Nanobody replacements against the septation protein SpoVG: contacts and predicted binding

Target, SpoVG from an unclassified member of the Elusimicrobiota: MEITEVRITPRPEEKLKAYVDITLDSCFVVHNIRIVKLEKGLRVFMPARKKEDGTYKEIAHPITSDFRKRLEEKILAAYETKSKEIA
Starting binder, a nanobody: QVQLQESGGGLVQAGGSLRLSCAASGNISDNYPAGWYRQAPGKERELVAGIESYGLTEYADSVKGRFTISRDNAKNTVYLQMNSLKPEDTAVYYCAVIDLSGGDPDDIEEYWGQGTQVTVSS

Co-folded model of the target and the binder:
């Protein structure tokens, strides 16, 4: 499975740094991925909905460690590139 | 708020085993993301093992096959089983957890333990 496109929509906020859309194998899009700044750096969060009990449930996410790592690396690299364009 | 109680550190001979525990108290969502980090003197803090909210685990190459992260949601506790310990594993080990209960980025909070010393003698 290939990540064929990464679209970064930057946000000028303290924690939320960007929304991200990805395209998989040129045929499937995942919206509402977020880049969030935490104390130890940037983290990537999968799209999720809030359940009735107040907990958080991802609606799309990696199921293998290799893909999760590739996905996060590609997203953060795209974010860094986007940040340089608008700097 | 969330408080973390780390336990299980100490002094151990090379080749031995330790099990670290990180109990989270307070209001925290089920299946919270968690990780163990370590910092040796003069080095940067590094991720040792992580577990995502959806259950996927990660390991640093240096500990892969020797360390196992797990989570017990009933006890709100994250474990690090450390086997075949080496002197190079000597460090302060920190537990970190993320509370995702709000879903809003401003409601996402990261919590850190105070750290526990692991010392592996040759």
């Amino acid at each position: 499975m290939e990540i064929t496109e990464v679209r970064i929509t930057p946000r000028p906020e303290e924690k939320l740094k960007a929304y991200v859309d990805i395209t998989l194998d040129s045929c499937f899009v995942v919206h509402n991925i977020r880049i969030v700044k935490l104390e130890k750096g940037l983290r990537v969060f999968m799209p999720a909905r809030k359940k009735e009990d107040g907990t958080y449930k991802e609606i799309a996410h990696p199921i293998t460690s290799d893909f999760r790592k590739r996905l996060e690396e590609k997203i953060l690299a795209a974010y860094e590139t986007k940040s340089k364009e608008i700097a | 708020q969330v408080q973390l109680q780390e336990s299980g550190g100490g002094l151990v001979q090379a080749g031995g085993s330790l099990r670290l525990s990180c109990a989270a108290s307070g209001n925290i969502s089920d299946n919270y993301p968690a990780g163990w980090y370590r910092q040796a003197p003069g080095k940067e803090r590094e991720l040792v093992a992580g577990i995502e909210s959806y259950g996927l685990t990660e390991y640093a190459d240096s500990v892969k096959g020797r360390f196992t992260i797990s989570r017990d949601n009933a006890k709100n506790t994250v474990y690090l089983q450390m086997n075949s310990l080496k002197p190079e594993d000597t460090a302060v080990y920190y537990c970190a957890v993320i509370d995702l209960s709000g879903g809003d980025p401003d409601d996402i909070e990261e919590y850190w333990g105070q750290g526990t010393q692991v010392t592996v003698s040759s």

Every structure and every binding outcome described here was computed, and none was measured. Residues were numbered sequentially along each chain.

The starting nanobody was modelled against a face of SpoVG built from strands, nearby loops and the start of a helix. Two target arginines, Arg43 and Arg68, gave part of this face a positive charge, and binder Glu52 formed salt bridges with both, while binder Glu58 paired with Arg68. Binder Ser53 hydrogen-bonded to target Glu58. Binder Tyr54 lay against target Glu58, His61 and Pro62, and binder Leu56 against Ile63, Thr64 and Arg68. In the third loop, binder Ile98, Leu100 and Ile108 covered a greasy patch around target Phe45, with Ile98 also reaching Leu38. The backbone of binder Gly103 hydrogen-bonded to target Arg34, and binder Glu109 formed a salt bridge with target Lys15.

Round 1. Two neighbours in the third loop were changed together, glycine 102 to leucine and glycine 103 to leucine. Gly102 had only brushed target Lys50, whereas the backbone of Gly103 had hydrogen-bonded to target Arg34. The double variant was expected to bind the target about as well as the starting design, which remained the current lead. Leu102 sat loosely near target Tyr56 and Leu103 held no lasting contact, but binder Asp106 now hydrogen-bonded to the backbone of Lys15. Small gains and losses may have cancelled.

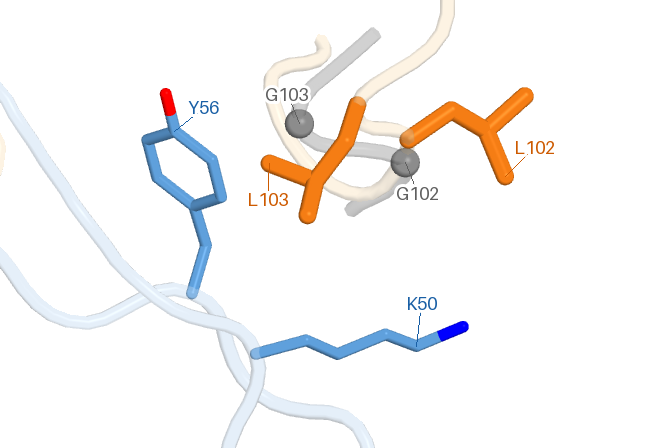
Close-up of glycine 102 to leucine and glycine 103 to leucine, old side chains gray, new ones orange and target residues Lys50 and Tyr56 blue. Here and below, any dashes link polar atoms that lie close in one sampled model; the text goes by what most predictions agree on, which may be fewer bonds.

Round 2. Tyrosine 54 to phenylalanine was a replacement in the second loop, where Tyr54 had packed against target Glu58, His61 and Pro62. The predicted outcome was a loss of binding to the target, and the current lead stood. The model no longer settled on a reliable placement of the binder, so no new contacts could be read. Phenylalanine differs from tyrosine only in lacking the hydroxyl, which suggests that this polar group mattered.

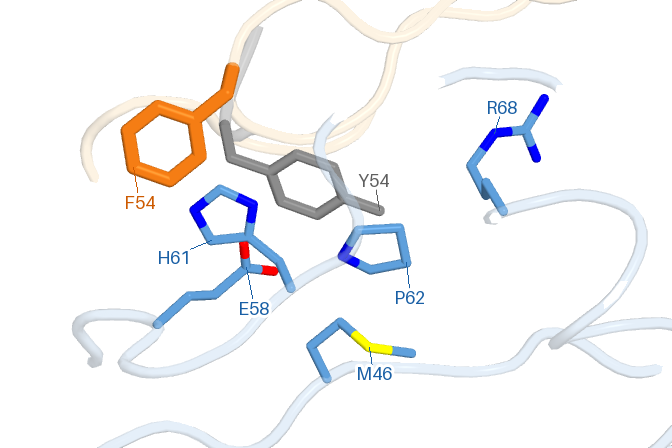
Close-up of tyrosine 54 to phenylalanine, with target residues Met46, Glu58, His61, Pro62 and Arg68.

Round 3. Glycine 103 to leucine was now tried alone, against the same lead, in which the backbone of residue 103 hydrogen-bonded to target Arg34. Scored against the current lead, its predicted binding was judged equivalent, and the replacement was not carried forward. Leu103 kept the backbone hydrogen bond and added packing on target Ala48, Arg49 and Tyr56. The contacts do not explain why this extra surface brought no predicted gain.

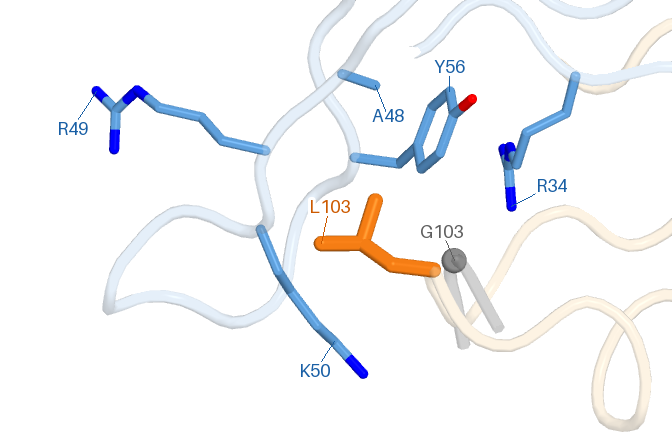
Close-up of glycine 103 to leucine, with target residues Arg34, Ala48, Arg49, Lys50 and Tyr56.

Round 4. Serine 101 to arginine placed a long, positively charged side chain where Ser101 had lightly touched target Gly54. Predicted binding was likely equal to that of the current lead, which was kept. Arg101 found no lasting partner on the target, although binder Tyr54 now also packed on Met46. The new charge probably stayed largely outside the interface, neither helping nor harming.

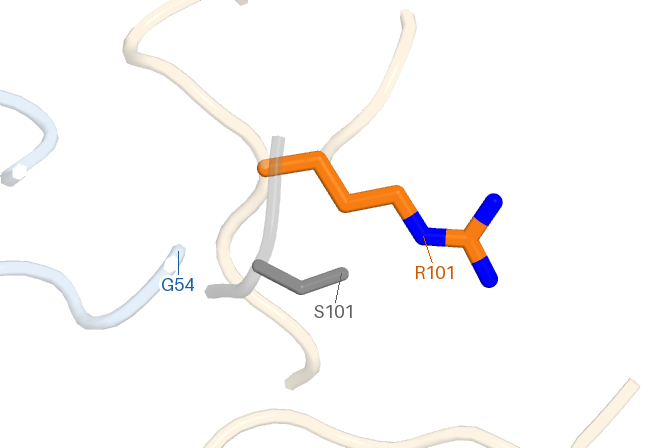
Close-up of serine 101 to arginine, with target residue Gly54.

Round 5. Tyrosine 54 to isoleucine returned to the side chain that packed on target Glu58, His61 and Pro62, this time exchanging an aromatic ring for a branched aliphatic group. With this replacement the binder's predicted affinity slipped, and the current lead was unchanged. Again the model gave no dependable placement. Isoleucine lacks both the ring and the hydroxyl of tyrosine, so the result is consistent with a need for the hydroxyl, though it cannot separate the two features.

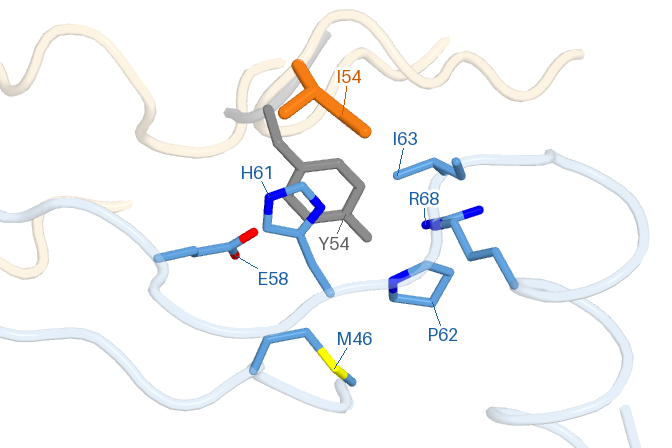
Close-up of tyrosine 54 to isoleucine, with target residues Met46, Glu58, His61, Pro62, Ile63 and Arg68.

Round 6. Serine 29 to tyrosine, in the first loop, was combined with glycine 102 to tyrosine, in the third. Ser29 had packed on target Thr55, and Gly102 had only skimmed Lys50. The pair was predicted to bind the target more tightly than the current lead, and it became the new lead. Tyr29 packed on target Tyr56. Tyr102 packed on Arg34, Ala48 and Tyr56, and its side chain hydrogen-bonded to the backbone of Met46. Two aromatic side chains probably supplied contact surface that serine and glycine could not, but the round does not divide the credit between them.

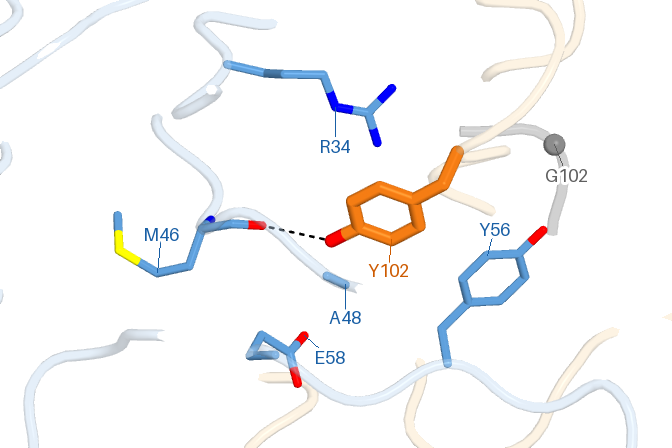
Close-up of glycine 102 to tyrosine, the old binder laid onto the new pose, with target residues Arg34, Met46, Ala48, Tyr56 and Glu58.

Round 7. Asparagine 31 to aspartate was joined to leucine 56 to glycine. In the current lead, Asn31 barely met target Tyr56, while Leu56 packed on Pro62, Ile63, Thr64 and Arg68. The predicted outcome was a large loss of binding, and the lead was retained. No trustworthy arrangement of the complex emerged. Glycine has no side chain with which to cover that patch, a plausible cause, although the aspartate could have contributed.

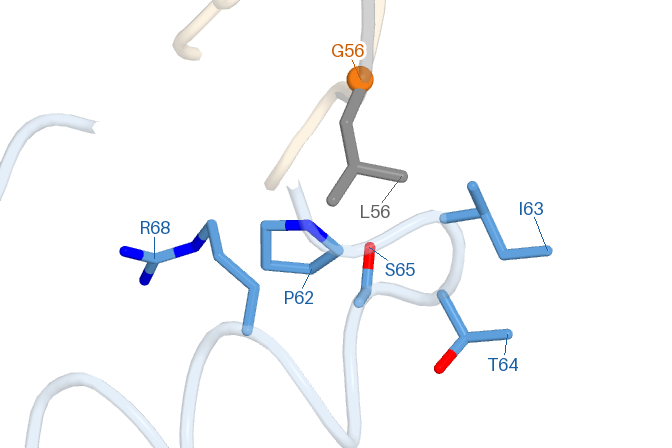
Close-up of leucine 56 to glycine, the variant laid onto the earlier design's pose, with target residues Pro62, Ile63, Thr64, Ser65 and Arg68.

Round 8. Four replacements were made at once: tyrosine 29 to phenylalanine, glutamate 52 to arginine, leucine 56 to tryptophan and tyrosine 102 to aspartate. Tyr29 had packed on target Tyr56; Glu52 had formed a salt bridge with Arg43 and packed on Arg68; Leu56 and Tyr102 had kept the contacts already described. Scored against the current lead, the variant's predicted binding was judged far worse, and the lead stayed. The model lost a consistent pose. Arginine 52 would have put positive charge near two target arginines, a likely source of repulsion, but no single change can be blamed.

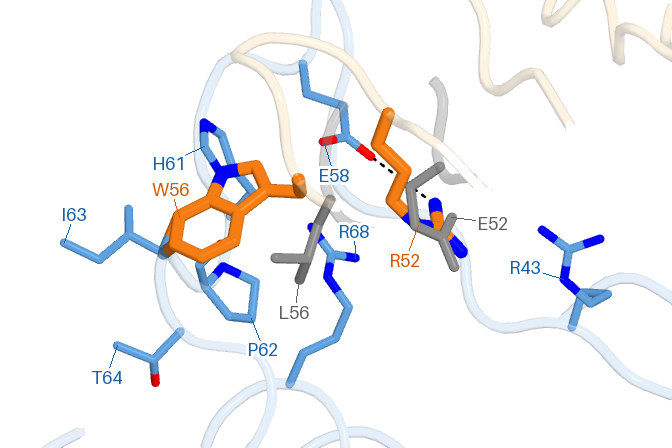
Close-up of leucine 56 to tryptophan and glutamate 52 to arginine, with target residues Arg43, Glu58, His61, Pro62, Ile63, Thr64 and Arg68.

Round 9. Leucine 56 to asparagine was made alone, replacing the greasy side chain that lay on target Pro62, Ile63, Thr64 and Arg68 with a polar one of similar size. Predicted binding was likely far worse than that of the current lead, which was kept. The binder's position could not be modelled with confidence. Because nothing else had changed, the loss belonged to this position, and the likeliest reason is that a polar amide suits the patch poorly.

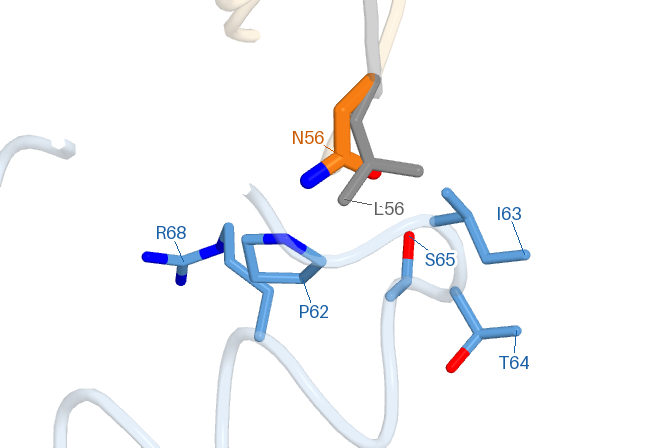
Close-up of leucine 56 to asparagine, the variant laid onto the earlier design's pose, with target residues Pro62, Ile63, Thr64, Ser65 and Arg68.

Round 10. Tyrosine 102 to tryptophan was paired with isoleucine 108 to valine. Tyr102 had packed on target Arg34, Ala48 and Tyr56 and hydrogen-bonded to the backbone of Met46; Ile108 had packed on Lys15 and Val36, with its backbone hydrogen-bonded to Lys15. With both replacements the predicted affinity slipped, and the lead did not change. Trp102 kept only Tyr56, while Val108 retained its backbone bond and Val36 but not the packing on Lys15. Tyr29 also left target Tyr56. The wider ring of tryptophan may have fitted less well, though the smaller valine could share the cost.

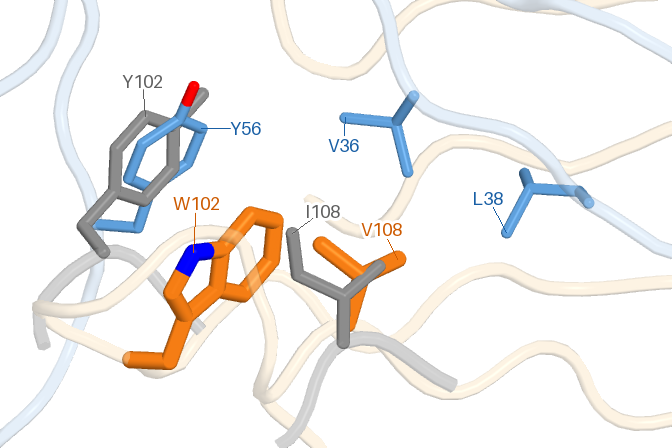
Close-up of tyrosine 102 to tryptophan and isoleucine 108 to valine, the old binder laid onto the new pose, with target residues Val36, Leu38 and Tyr56.

Round 11. Tyrosine 29 to aspartate was a single replacement of the first-loop side chain that packed on target Tyr56. The variant was predicted to bind the target far less tightly than the current lead, which was retained. No steady placement was recovered. Aspartate is small, charged and not aromatic, and probably could not replace the lost packing on a tyrosine.

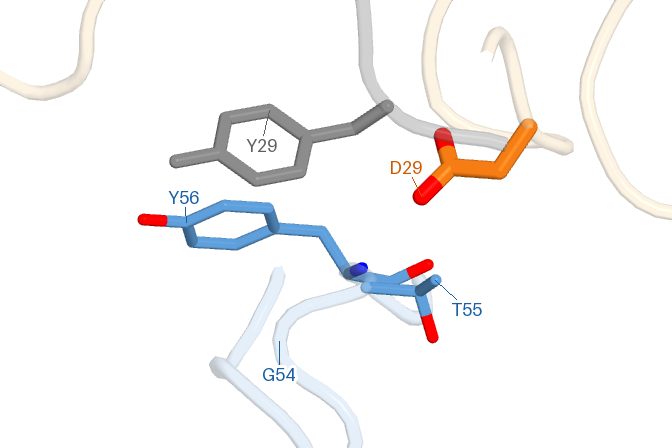
Close-up of tyrosine 29 to aspartate, the variant laid onto the earlier design's pose, with target residues Gly54, Thr55 and Tyr56.

Round 12. Four replacements were combined: aspartate 30 to serine, proline 33 to leucine, glutamate 52 to tryptophan and isoleucine 98 to valine. Asp30 had barely met target Thr55, Pro33 had packed on Phe45, Glu52 had bridged to Arg43 and lain on Arg68, and Ile98 had packed on Leu38 and Phe45. The predicted outcome was a large gain in binding, and the set became the new lead. Trp52 packed on Phe45 and Arg68, binder Glu58 took up a salt bridge with Arg43, and the Ser30 side chain hydrogen-bonded to the backbone of Tyr56. Leu33 and Val98 kept their predecessors' partners. Tryptophan's broad aromatic surface may have outweighed the lost charge, but the four effects were not separated.

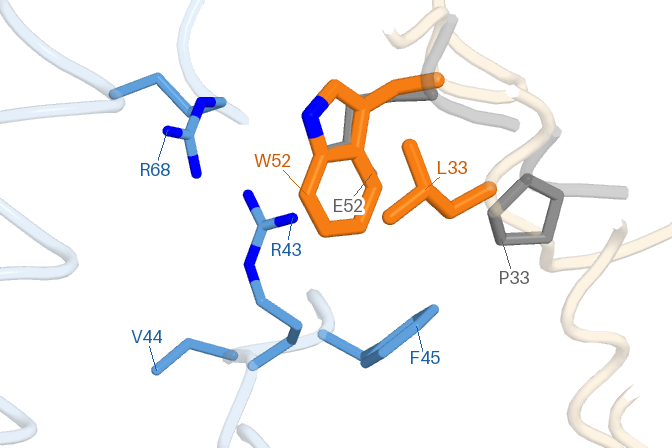
Close-up of glutamate 52 to tryptophan and proline 33 to leucine, with target residues Arg43, Val44, Phe45 and Arg68.

Round 13. Tyrosine 32 to asparagine changed a first-loop residue that had only grazed target Phe45 and Glu58. Scored against the current lead, its predicted binding was judged better, and it was carried forward. Asn32 packed on Phe45 and hydrogen-bonded to Glu58, and Tyr29 regained its packing on target Tyr56, with a hydrogen bond between the two backbones. A smaller, polar side chain probably suited a place beside a carboxylate better than the bulky ring had.

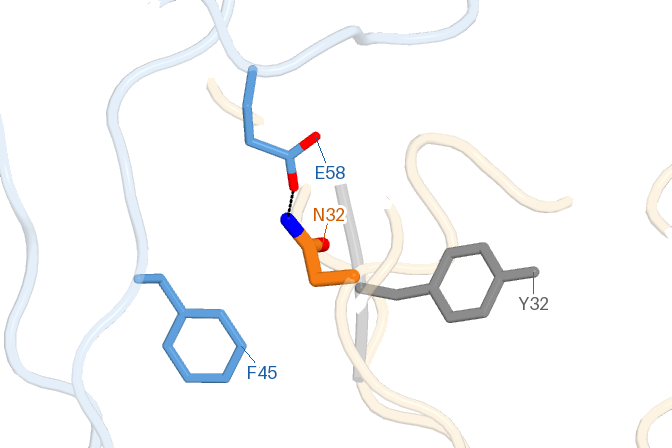
Close-up of tyrosine 32 to asparagine, with target residues Phe45 and Glu58.

Round 14. Serine 30 to leucine, tryptophan 52 to leucine, serine 53 to histidine and leucine 56 to methionine were introduced together. Ser30 now sat only lightly against target Tyr56; Trp52 packed on Phe45 and Arg68, Ser53 hydrogen-bonded to Glu58, and Leu56 covered Pro62, Ile63, Thr64 and Arg68. Predicted binding was likely far worse than that of the current lead, which stood. The modelled complex lost its definition. Giving up the aromatic surface of Trp52 may have been costly, but the round cannot show which replacement did the damage.

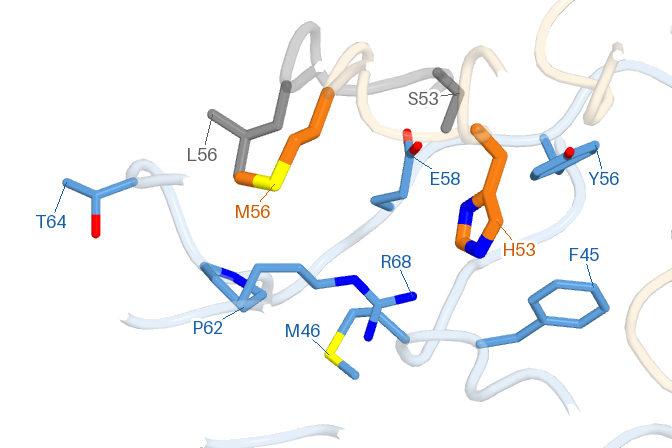
Close-up of leucine 56 to methionine and serine 53 to histidine, with target residues Phe45, Met46, Tyr56, Glu58, Pro62, Thr64 and Arg68.

Round 15. Tyrosine 54 to asparagine was combined with tyrosine 102 to leucine. Tyr54 had packed on target Met46, Glu58, His61 and Pro62; Tyr102 had packed on Arg34, Pro47, Ala48 and Tyr56 and hydrogen-bonded to the backbone of Met46. With both changed, the predicted affinity fell far below that of the current lead, which was kept. Asn54 held only a hydrogen bond to Glu58, and Leu102 merely skirted Lys50 and Tyr56. Two aromatic contact surfaces had gone at once, a probable reason for the size of the drop.

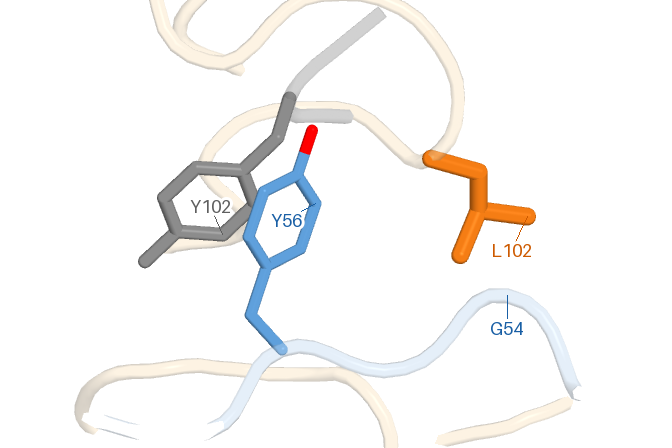
Close-up of tyrosine 102 to leucine, the old binder laid onto the new pose, with target residues Gly54 and Tyr56.

Round 16. Serine 101 to leucine and aspartate 107 to glutamate were changed together in the third loop. Ser101 had lightly touched target Arg34 and Tyr56, and Asp107 had no lasting contact. The pair was predicted to bind the target more tightly than the current lead, and it became the new lead. Leu101 still only grazed Tyr56, and Glu107 touched nothing steadily. Nearby, Asp106 gained packing on Leu16 and Arg34, while the Tyr102 backbone lost its hydrogen bond to Arg34. The new side chains' own contacts do not account for the gain, which may have come indirectly through the loop.

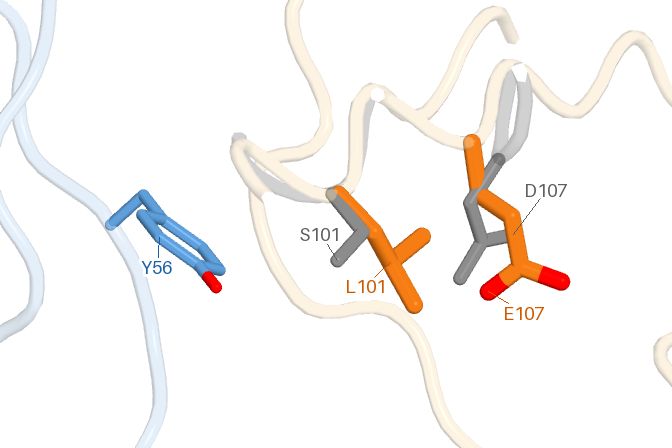
Close-up of serine 101 to leucine and aspartate 107 to glutamate, with target residue Tyr56.

Round 17. Valine 98 to isoleucine, leucine 101 to serine, tyrosine 102 to glycine and aspartate 106 to asparagine were made together. Val98 had packed on target Leu38 and Phe45, and Leu101 had grazed Tyr56. Tyr102 had kept its broad contacts, and Asp106 had formed a salt bridge with Arg34 and a hydrogen bond with Tyr19. The predicted outcome was a large loss of binding, and the lead was unchanged. Ile98 kept both partners, but Gly102 retained only a backbone hydrogen bond to Tyr56, and Asn106 just brushed Glu13. Asparagine carries no charge to pair with Arg34, which probably contributed alongside the missing tyrosine.

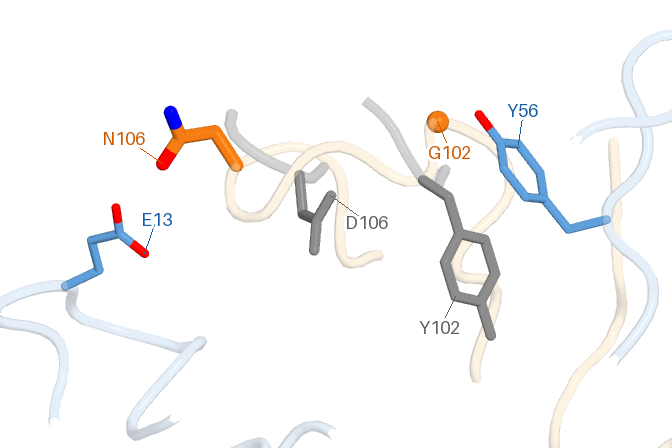
Close-up of tyrosine 102 to glycine and aspartate 106 to asparagine, the old binder laid onto the new pose, with target residues Glu13 and Tyr56.

Round 18. Serine 30 to isoleucine was paired with tyrosine 102 to histidine. Ser30 had sat lightly against target Tyr56, while Tyr102 had packed on Arg34, Pro47, Ala48 and Tyr56 and hydrogen-bonded to the backbone of Met46. Scored against the current lead, the pair's predicted binding was judged far worse, and it was not adopted. Neither new side chain held a steady contact. Asn31 gained contacts with Gly54 and Thr55, but Tyr29 lost target Tyr56 and Asn32 lost Glu58. The smaller histidine probably could not span the surface that tyrosine had covered.

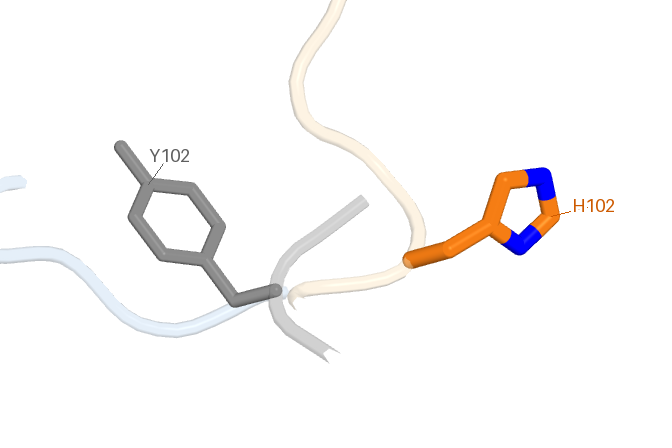
Close-up of tyrosine 102 to histidine, the old binder laid onto the new pose, with no target residue close enough to be drawn.

The best design overall was therefore the lead set in round 16, predicted to bind far better than the starting nanobody, with a confidently modelled interface.

Final binder: QVQLQESGGGLVQAGGSLRLSCAASGNIYSNNLAGWYRQAPGKERELVAGIWSYGLTEYADSVKGRFTISRDNAKNTVYLQMNSLKPEDTAVYYCAVVDLLYGDPDEIEEYWGQGTQVTVSS

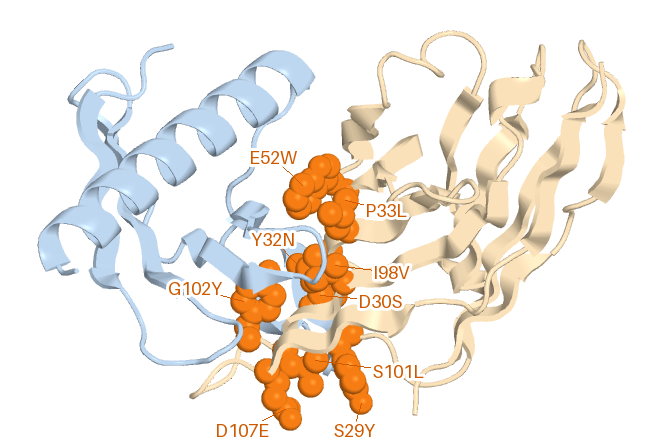
The whole final complex, target pale blue and binder pale orange, with the side chains that differ from the start shown as orange spheres.

What this target wants from a binder, as far as the predictions go, is a set of aromatic and greasy side chains with a few well-placed charges. Position 56 favored leucine against target Pro62, Ile63, Thr64 and Arg68. Asparagine failed there alone, and glycine, tryptophan and methionine appeared only in losing combinations. Position 54 favored tyrosine, since phenylalanine and isoleucine each weakened predicted binding alone.

Around target Tyr56, the predictions favored tyrosine at binder positions 29 and 102. Aspartate at 29 was clearly unfavorable by itself. At 102, tryptophan, leucine, histidine, glycine and aspartate all lost ground once tyrosine was in place, though always alongside other changes. Near target Phe45, asparagine at 32 earned its place alone, whereas tryptophan at 52 arrived within a successful group. A small greasy residue at 98, valine or isoleucine, kept the contacts with Leu38 and Phe45.

Charge called for matching. Binder Glu58 faced target Arg43 and Arg68, and Asp106 faced Arg34, so acidic side chains suited those places, although Glu58 was never varied and Asp106 was varied only within a group. Arginine at 52, close to the target's own arginines, is best avoided, with the caution that it too was tested only in company. Positions 101 and 103 looked more forgiving: arginine at 101 and leucine at 103 each changed little alone. The predictions thus favor keeping Leu56, Tyr54 and Tyr29 first, and exploring where contacts are light.